# Substitutions in a nanobody modelled against a Picosynechococcus acetyltransferase

The target is an acetyltransferase from an unclassified Picosynechococcus, and the sequence used may represent only one domain of the protein.

Target sequence: MSQDNTPASAEDLAAAIEELTQYRERLVTEMTDTAKKAKVKKSKMMGVLQPELEKIDNALEALKTQHASSAN

The site comprises an acidic helical stretch around Asp12 to Arg26, a second helical stretch from Asn58 to Gln66, and the N-terminal loop. The binder is a nanobody (VHH), numbered sequentially along its chain rather than by an antibody scheme.

Starting binder sequence: QVQLVESGGGSAQPGGSLRLSCAVSGSLDGLLSVGWFRQAPGKQRELVARITKIFGRTNYADSVKGRFTISRDNGWNTVYLQSNSLKPEDSAVYYCNVMLFLPGRGEVEIYWGQGTQVTVSS

Here is the predicted structure of the unmutated complex.
Amino acid sequence: MSQDNTPASAEDLAAAIEELTQYRERLVTEMTDTAKKAKVKKSKMMGVLQPELEKIDNALEALKTQHASSAN
Amino acid sequence: QVQLVESGGGSAQPGGSLRLSCAVSGSLDGLLSVGWFRQAPGKQRELVARITKIFGRTNYADSVKGRFTISRDNGWNTVYLQSNSLKPEDSAVYYCNVMLFLPGRGEVEIYWGQGTQVTVSS
């Protein structure tokens, strides 16, 4: 049988949002700390991180939009 | 592009065990979580267990805590539900799902399997 269009529950979406939010915070914090210890400019290290942060932010936007819709 | 096939269902006596498997094929880029859900006749589909990709956090329905364990292989190609101390109330169709972020579409999608029946005699 094909999928029945059952959407993700609000609980499942909230769990993914929390996980990606915490992961994003960890990446930024760890990269900032690494830049300080290596005496590299923060802006340069953040540039290295930017493609991953963009992926995370796009996923978070989609998750939050779907989560808001599931509450209605 | 993702296909899920559940197996390992069947009949059990109260107190028995079944090990459910979910074979996952296709690309898992963007995987956020994998879950097991169940649906008894006339009821809504309910979460049984979920495991998240990044931190491996597990969540269980209160009704199965201590009896069921979700796990997966290293590549996330097979996801398992070890179902111990089965009760008649556990009788349902069990579905696995995956939640993915699809960057080309900018959307979160859920893919479901077709389900496997678990029947625990009363």
């Amino acid at each position: 049988m094909s999928q029945d269009n059952t959407p993700a529950s609000a609980e499942d979406l909230a769990a993914a949002i929390e996980e990606l939010t915490q992961y994003r915070e960890r990446l930024v914090t760890e990269m900032t700390d690494t830049a300080k210890k290596a005496k590299v400019k923060k802006s340069k290290m953040m540039g290295v991180l930017q493609p991953e942060l963009e992926k995370i932010d796009n996923a978070l936007e989609a998750l939050k939009t779907q989560h808001a819709s599931s509450a209605n | 592009q993702v296909q899920l096939v559940e197996s390992g269902g069947g009949s059990a006596q109260p107190g028995g065990s079944l090990r459910l498997s979910c074979a996952v094929s296709g690309s898992l880029d963007g995987l956020l979580s994998v879950g097991w859900f169940r649906q008894a006749p006339g009821k809504q589909r309910e979460l049984v267990a979920r495991i998240t990709k990044i931190f491996g956090r597990t969540n269980y329905a209160d009704s199965v805590k201590g009896r069921f364990t979700i796990s997966r292989d290293n590549g996330w190609n097979t996801v398992y539900l070890q179902s111990n101390s089965l009760k008649p109330e556990d009788s349902a169709v069990y579905y696995c799902n995956v939640m993915l972020f699809l960057p080309g579409r900018g959307e979160v999608e859920i893919y479901w399997g077709q389900g496997t029946q678990v029947t625990v005699s009363s």

All structures and binding effects described here are computed predictions, not measurements.

In the starting model, binder CDR2 lies along the acidic stretch and CDR3 reaches the second one. Leu32 of CDR1 bridges target Leu20 and Leu63, while the framework meets the target's N-terminus. Each variant is made from and compared with the reference, the best design so far, which is initially the starting binder. All substitutions are in the binder.

Variant 1. Ile54 to Pro alters a CDR2 residue that touches target Glu19, Leu20 and Tyr23 and hydrogen-bonds to Glu19 through its backbone. If this substitution is introduced, the predicted verdict for binding is impairment. The variant cannot be placed reliably on the target and is dropped. Proline lacks an amide hydrogen and restricts the backbone, which may be awkward in this version of the loop.

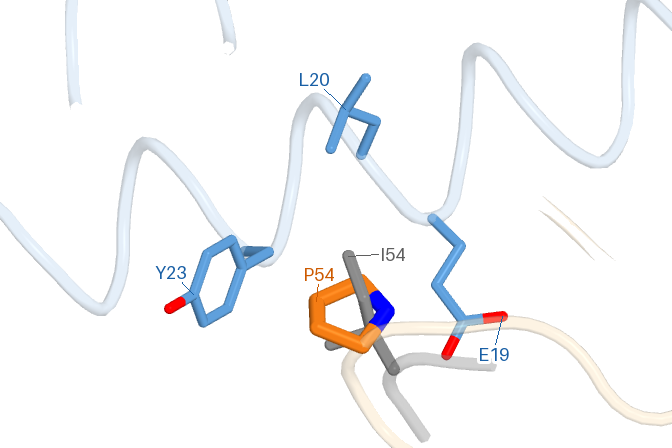
Ile54 to Pro is shown beside target Glu19, Leu20 and Tyr23, with the old side chain gray, the new one orange and target residues blue. Here and below, any dashes link polar atoms that lie close in one sampled model; the description keeps to bonds found in a majority of the models.

Variant 2. Ile54 to Pro is paired with Phe55 to Leu. Ile54 has the contacts just described, while Phe55 lies against target Glu19, Gln22, Tyr23 and Arg26, with a backbone hydrogen bond to Glu19. Applied to this binder, the pair is predicted to be beneficial for binding, and it becomes the reference. Pro54 touches Glu19 and Tyr23, and Leu55 keeps the contacts of Phe55 except Arg26. Binder Gly56 gains a backbone hydrogen bond to target Glu19, binder Thr52 and Arg57 gain contact with Ala15 and Glu19 respectively, and binder Met99 leaves Asp12. Since only Leu55 separates this variant from variant 1, the smaller side chain probably lets the proline-containing loop settle around Glu19.

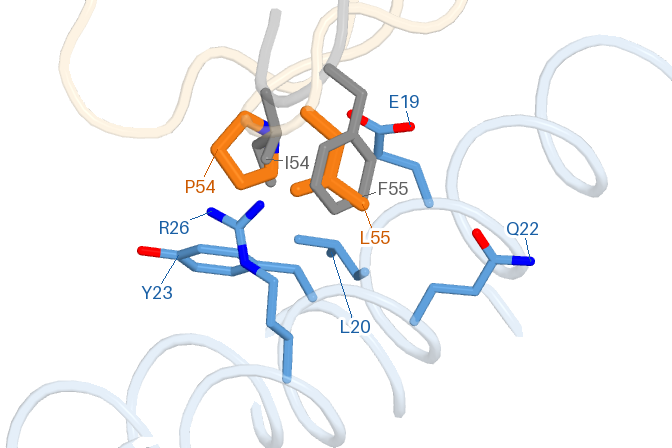
Ile54 to Pro and Phe55 to Leu are shown with target Glu19, Leu20, Gln22, Tyr23 and Arg26.

Variant 3. Pro54 to Leu replaces the ring resting against target Glu19 and Tyr23. Predicted binding is diminished by it, and Pro54 stays. Leu54 reaches Leu20 and Tyr23 and restores a backbone hydrogen bond to Glu19. However, binder Gly56 loses its bond to Glu19, and binder Arg50 and Thr52 leave target Ala15. With Leu55 alongside, proline may matter more for the loop shape it sets than for its own contacts.

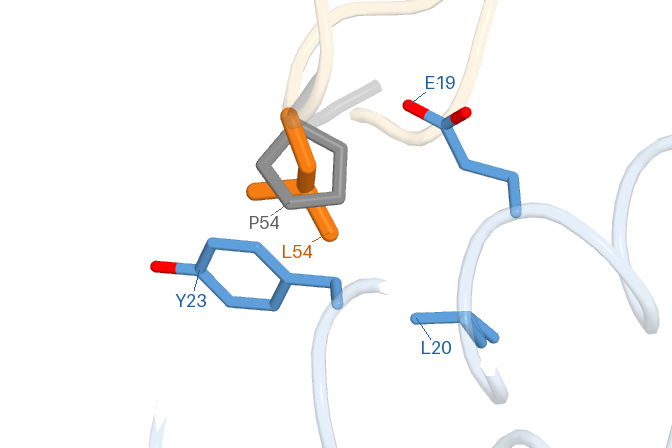
Pro54 to Leu is shown with target Glu19, Leu20 and Tyr23.

Variant 4. Arg50 to Ala is combined with Glu107 to Asp. Arg50 in CDR2 forms a salt bridge with target Asp12 and touches Ala15, whereas Glu107 in CDR3 only grazes target Ala62 and Gln66. The pair appears strongly detrimental to predicted binding and is discarded. No dependable complex emerges. Loss of the salt bridge is a plausible cause, although neither substitution is tested alone.

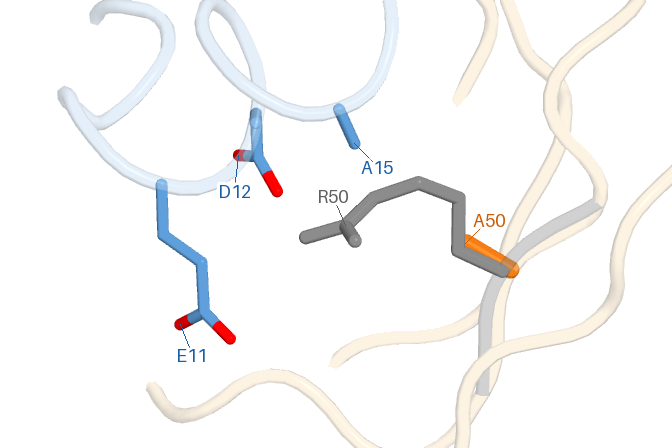
Arg50 to Ala is laid onto the reference pose, near target Glu11, Asp12 and Ala15.

Variant 5. Leu55 to Phe accompanies Glu107 to Gln. Leu55 contacts target Glu19, Gln22 and Tyr23, and Glu107 sits at the fringe of the interface. If both are introduced, the computed verdict is severe impairment, and neither is retained. The binding orientation is uncertain. As in variant 1, Phe55 follows Pro54, which suggests that these neighbors are poorly matched.

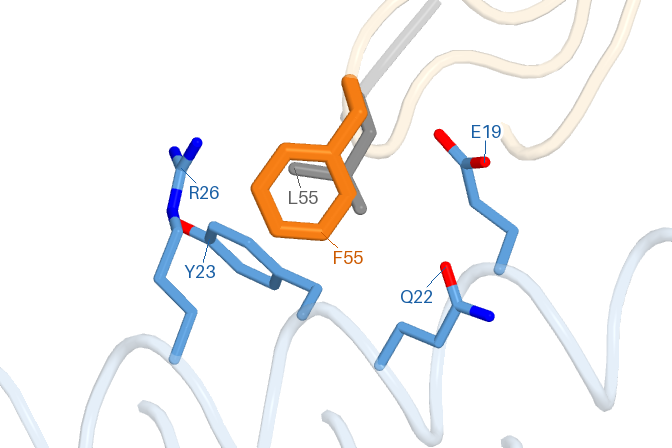
Leu55 to Phe is laid onto the reference pose, near target Glu19, Gln22, Tyr23 and Arg26.

Variant 6. Arg57 to Tyr is made together with Val108 to Ile. Arg57 in CDR2 touches target Glu19 and hydrogen-bonds to Gln22. Val108 in CDR3 sits against target Ala62, Leu63 and Gln66, bonding to Gln66 through its backbone. The combination is predicted to be highly detrimental to binding and is set aside. The model finds no trustworthy placement. Removing a positive charge beside an acidic helix may contribute, but this variant cannot separate the two effects.

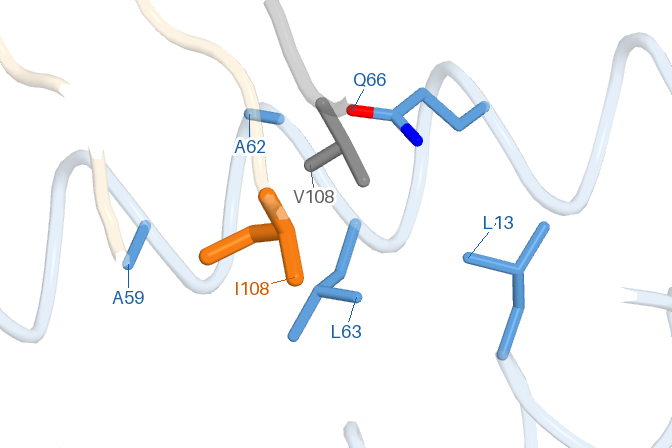
Val108 to Ile is shown with target Leu13, Ala59, Ala62, Leu63 and Gln66.

Variant 7. Here Gly56 to Leu and Phe101 to Leu are examined. The Gly56 backbone hydrogen-bonds to target Glu19, and the Phe101 ring in CDR3 covers target Asn58, Ala59 and Ala62. Predicted binding is greatly diminished, so the reference stands. The complex is not modelled with confidence. A side chain at 56 could distort the turn, and leucine at 101 offers less flat surface, so either may be responsible.

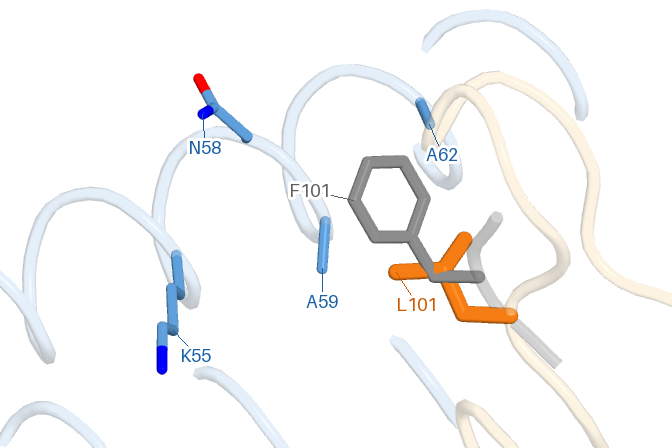
Phe101 to Leu is shown with target Lys55, Asn58, Ala59 and Ala62.

Variant 8. Pro54 to Tyr and Leu55 to Tyr alter the residues that together meet target Glu19, Gln22 and Tyr23. The pair appears detrimental to modelled binding and is not kept. Tyr54 adds contact with Leu20 and a backbone hydrogen bond to Glu19. Tyr55 reaches Arg26 and hydrogen-bonds to the backbone of Gln22 and Tyr23. Meanwhile, binder Arg50 and Thr52 lose contact with target Ala15, and Arg50 fits less closely against Asp12. The bulky rings seem to gain local contacts at the expense of the rest of CDR2.

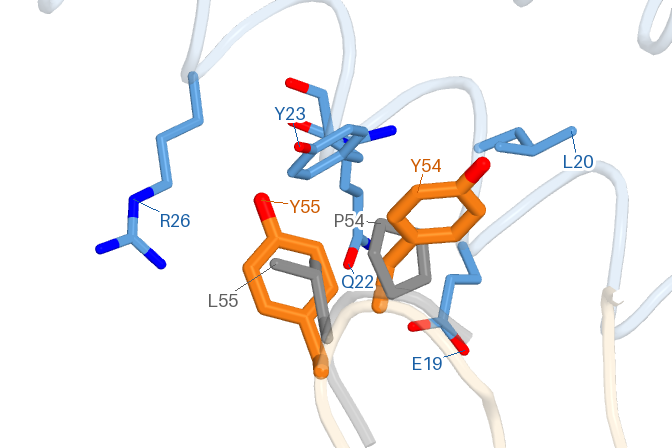
Pro54 to Tyr and Leu55 to Tyr are shown with target Glu19, Leu20, Gln22, Tyr23 and Arg26.

Variant 9. Arg57 to Asn changes the side chain that touches target Glu19 and hydrogen-bonds to Gln22. If it is introduced, the expected verdict for binding is severe impairment, and Arg57 remains. No reliable pose is obtained. Asparagine can form hydrogen bonds, but it probably lacks the reach and positive charge that suit the area around target Glu18 and Glu19.

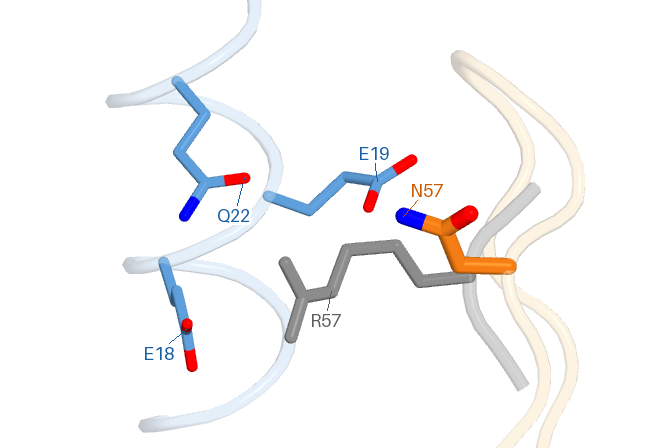
Arg57 to Asn is laid onto the reference pose, near target Glu18, Glu19 and Gln22.

Variant 10. Arg57 to Tyr is made alone, again replacing the residue beside target Glu19 and Gln22. It is predicted to be very detrimental to binding and is rejected. The nanobody shifts, placing Tyr57 against target Tyr23, Arg26, Leu27 and Glu30. Binder Arg50 forms a salt bridge with Glu19, and binder Leu32 loses both target leucines. Arg57 therefore seems to hold CDR2 in register along the helix, and its replacement could be enough to explain variant 6.

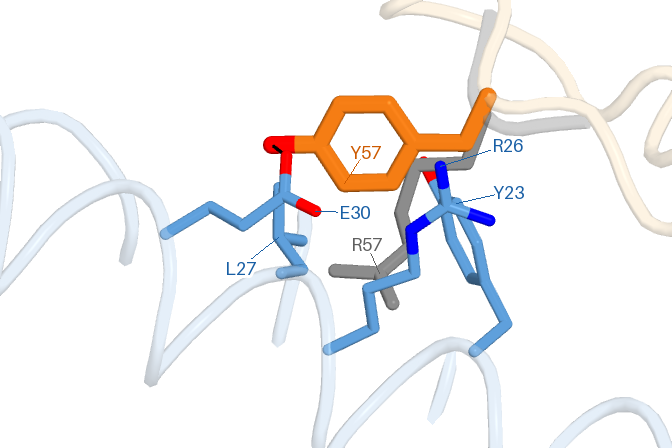
Arg57 to Tyr is shown with target Tyr23, Arg26, Leu27 and Glu30, with the earlier binder laid onto the variant's pose.

Variant 11. Here Arg50 to Gly and Val108 to Thr are examined. Arg50 pairs with target Asp12, and Val108 lies against target Ala62, Leu63 and Gln66. Computed binding is sharply diminished, and the reference is unchanged. The model cannot settle on a pose. The result echoes variant 4, which also removes the salt bridge, though a hydroxyl in the largely nonpolar setting of 108 could add to the cost.

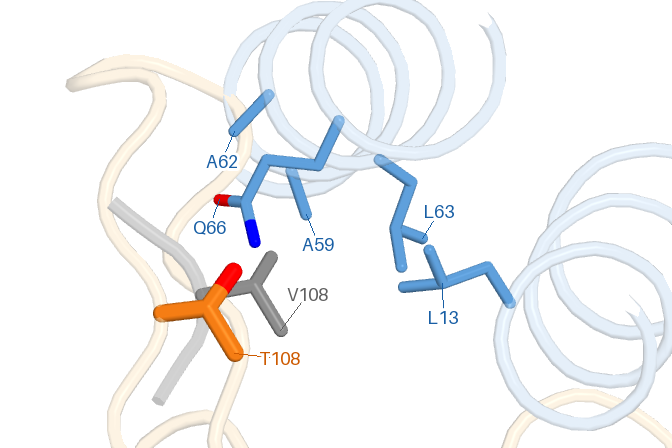
Val108 to Thr is laid onto the reference pose, near target Leu13, Ala59, Ala62, Leu63 and Gln66.

Variant 12. Thr52 to Leu is combined with Phe101 to Tyr. Thr52 in CDR2 touches target Ala15 and hydrogen-bonds to Glu19, while Phe101 covers target Asn58, Ala59 and Ala62. The pair appears beneficial to predicted binding and becomes the reference. Leu52 gives up the hydrogen bond but spans Ala15, Ala16 and Glu19, and Tyr101 keeps the contacts of Phe101. Binder Leu32 leaves target Leu20, and binder Arg50 lies less closely against Asp12. Better nonpolar coverage of the alanines is a plausible reason, but the credit cannot be assigned to either substitution.

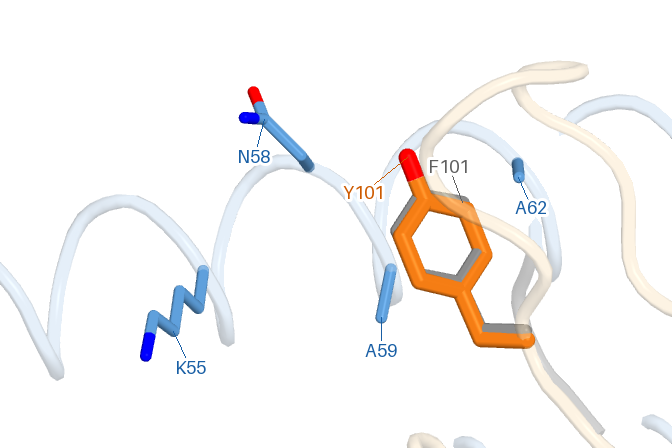
Phe101 to Tyr is shown with target Lys55, Asn58, Ala59 and Ala62.

Variant 13. Glu107 to Gln removes the charge from a residue that only brushes target Ala62 and Gln66. If it is introduced, the predicted verdict is improvement, and this variant becomes the reference. Gln107 remains peripheral, while binder Leu32 regains target Leu20. The local contacts do not explain the gain, although shedding a negative charge may help against an acidic target. The result also points to Phe55 as the likelier problem in variant 5.

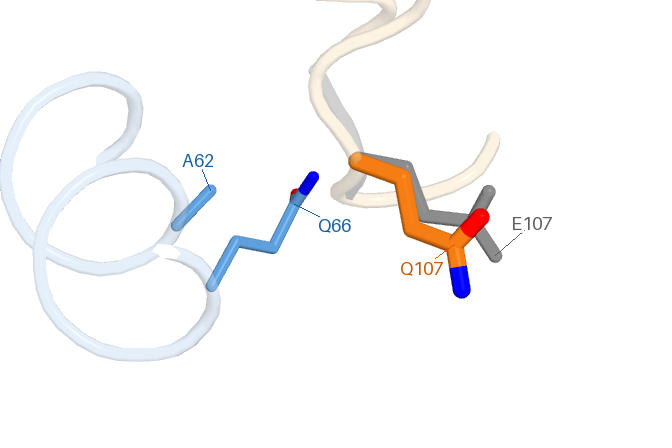
Glu107 to Gln is shown with target Ala62 and Gln66.

Variant 14. Tyr101 to Ile replaces the ring spanning target Asn58, Ala59 and Ala62. Applied to this binder, it is predicted to be detrimental to binding, and Tyr101 is retained. Ile101 touches only Ala59, though binder Val108 gains contact with target Gln66. A broad aromatic face probably covers this stretch of helix better than a branched side chain, consistent with variant 7.

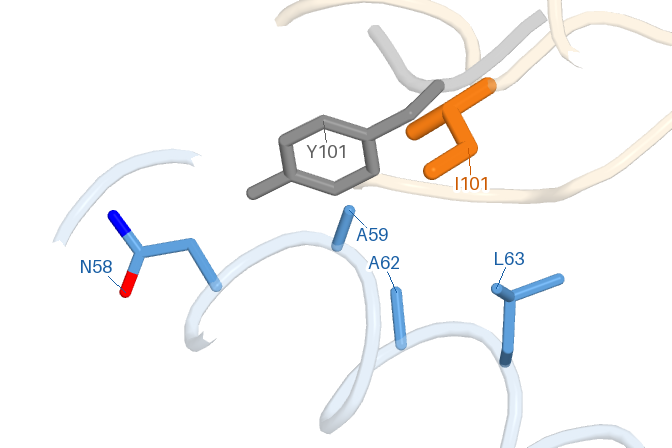
Tyr101 to Ile is shown with target Asn58, Ala59, Ala62 and Leu63.

Variant 15. Here Lys53 to Ala and Gly56 to His are examined. Lys53 in CDR2 makes only marginal contact with target Glu19 and Leu20, and the Gly56 backbone bonds to Glu19. Expected binding is greatly diminished, and both are dropped. No credible arrangement is found. As in variant 7, the turn may need glycine, but the loss of a positive charge at 53 is another possible cause.

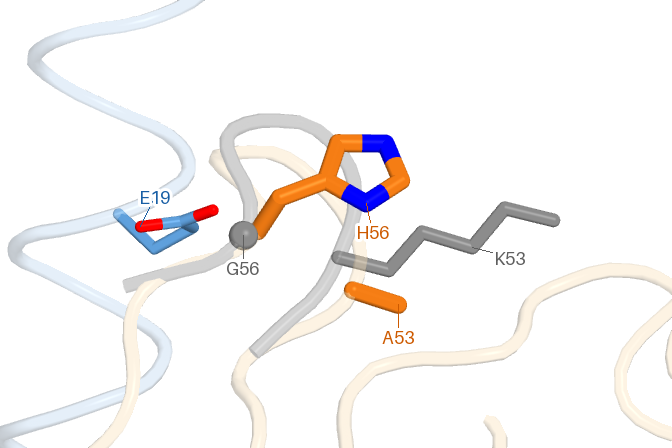
Lys53 to Ala and Gly56 to His are laid onto the reference pose, near target Glu19.

Variant 16. Val108 to Ile enlarges a residue that touches target Ala62 and Leu63 and forms a backbone hydrogen bond to Gln66. It appears essentially inconsequential for predicted binding, so the reference keeps Val108. Ile108 lies against all of these residues, but the hydrogen bond is no longer seen, and binder Met99 leaves target Asp12. The position seems to accommodate the extra carbon without net benefit.

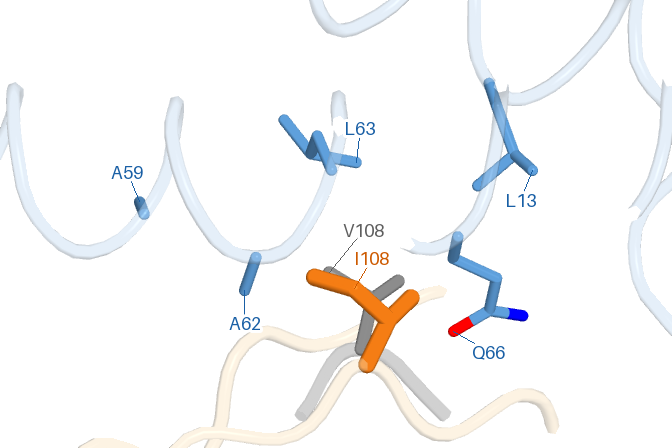
Val108 to Ile is shown with target Leu13, Ala59, Ala62, Leu63 and Gln66.

Variant 17. Gln107 to Phe changes the residue at the edge of target Ala62 and Gln66. If it is introduced, the modelled verdict is impairment, and Gln107 stays. Phe107 and binder Val108 both gain contact with Gln66, and binder Trp112 adds a hydrogen bond to target Thr6. These gains do not explain the decline, though a large hydrophobic ring may be ill suited to the rim of the interface.

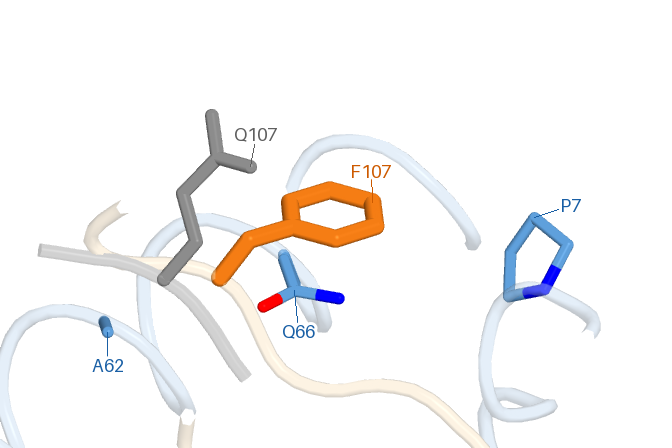
Gln107 to Phe is shown with target Pro7, Ala62 and Gln66.

Variant 18. Leu52 to Ile is paired with Leu55 to Ala. Leu52 covers target Ala15, Ala16 and Glu19, while Leu55 in this reference touches target Glu19, Gln22, Tyr23 and Arg26. The pair is predicted to be strongly detrimental to binding and is not adopted. The binder's position cannot be determined reliably. Alanine probably leaves much of the Leu55 surface uncovered, and isoleucine's different branching may fit poorly at 52, but the effects are not separated.

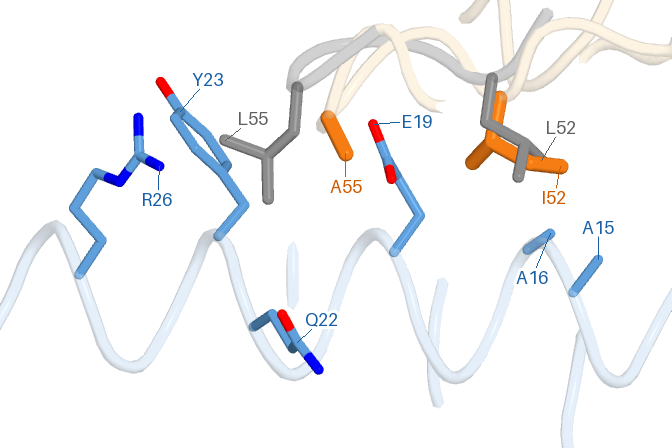
Leu52 to Ile and Leu55 to Ala are laid onto the reference pose, near target Ala15, Ala16, Glu19, Gln22, Tyr23 and Arg26.

The best design overall is variant 13, which carries Thr52 to Leu, Ile54 to Pro, Phe55 to Leu, Phe101 to Tyr and Glu107 to Gln. Its predicted binding is far better than that of the starting binder, and its interface is modelled with confidence.

Final binder sequence: QVQLVESGGGSAQPGGSLRLSCAVSGSLDGLLSVGWFRQAPGKQRELVARILKPLGRTNYADSVKGRFTISRDNGWNTVYLQSNSLKPEDSAVYYCNVMLYLPGRGQVEIYWGQGTQVTVSS

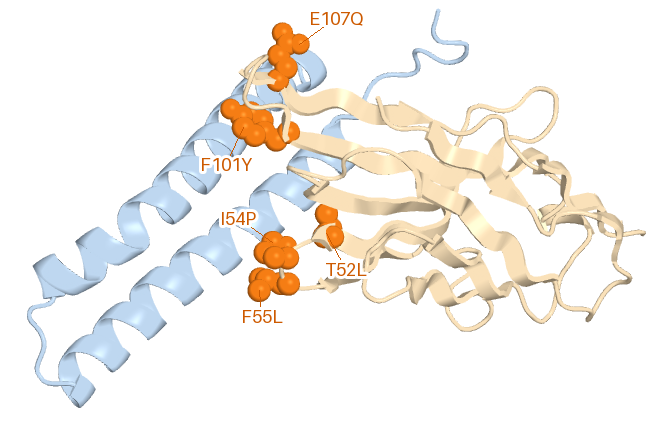
The whole final complex is shown with the target pale blue, the binder pale orange and the side chains that differ from the start as orange spheres.

Along the acidic helix, the predictions favor long, positively charged side chains at binder positions 50 and 57, where the final arginines form salt bridges with target Asp12 and Glu18. Between them, the favored loop has Leu52 over target Ala15 and Ala16, Pro54 against Tyr23, and Leu55 and Gly56 presenting their backbone to Glu19. Support for Arg57 and Pro54 comes from single substitutions, whereas Arg50, Leu52 and Gly56 are tested only in pairs.

On the second helix, the predictions favor an aromatic ring at binder position 101, valine or isoleucine at 108, and neutral, polar glutamine at 107. Binder Leu32, Met99 and Ile110 supply further nonpolar contacts, and framework Arg45 and Trp112 hold the target's N-terminal loop, though none of these is varied. The models disfavor replacing either CDR2 arginine, placing an aromatic ring directly after Pro54, giving position 56 a bulky side chain, and adding bulk simply to gain contacts.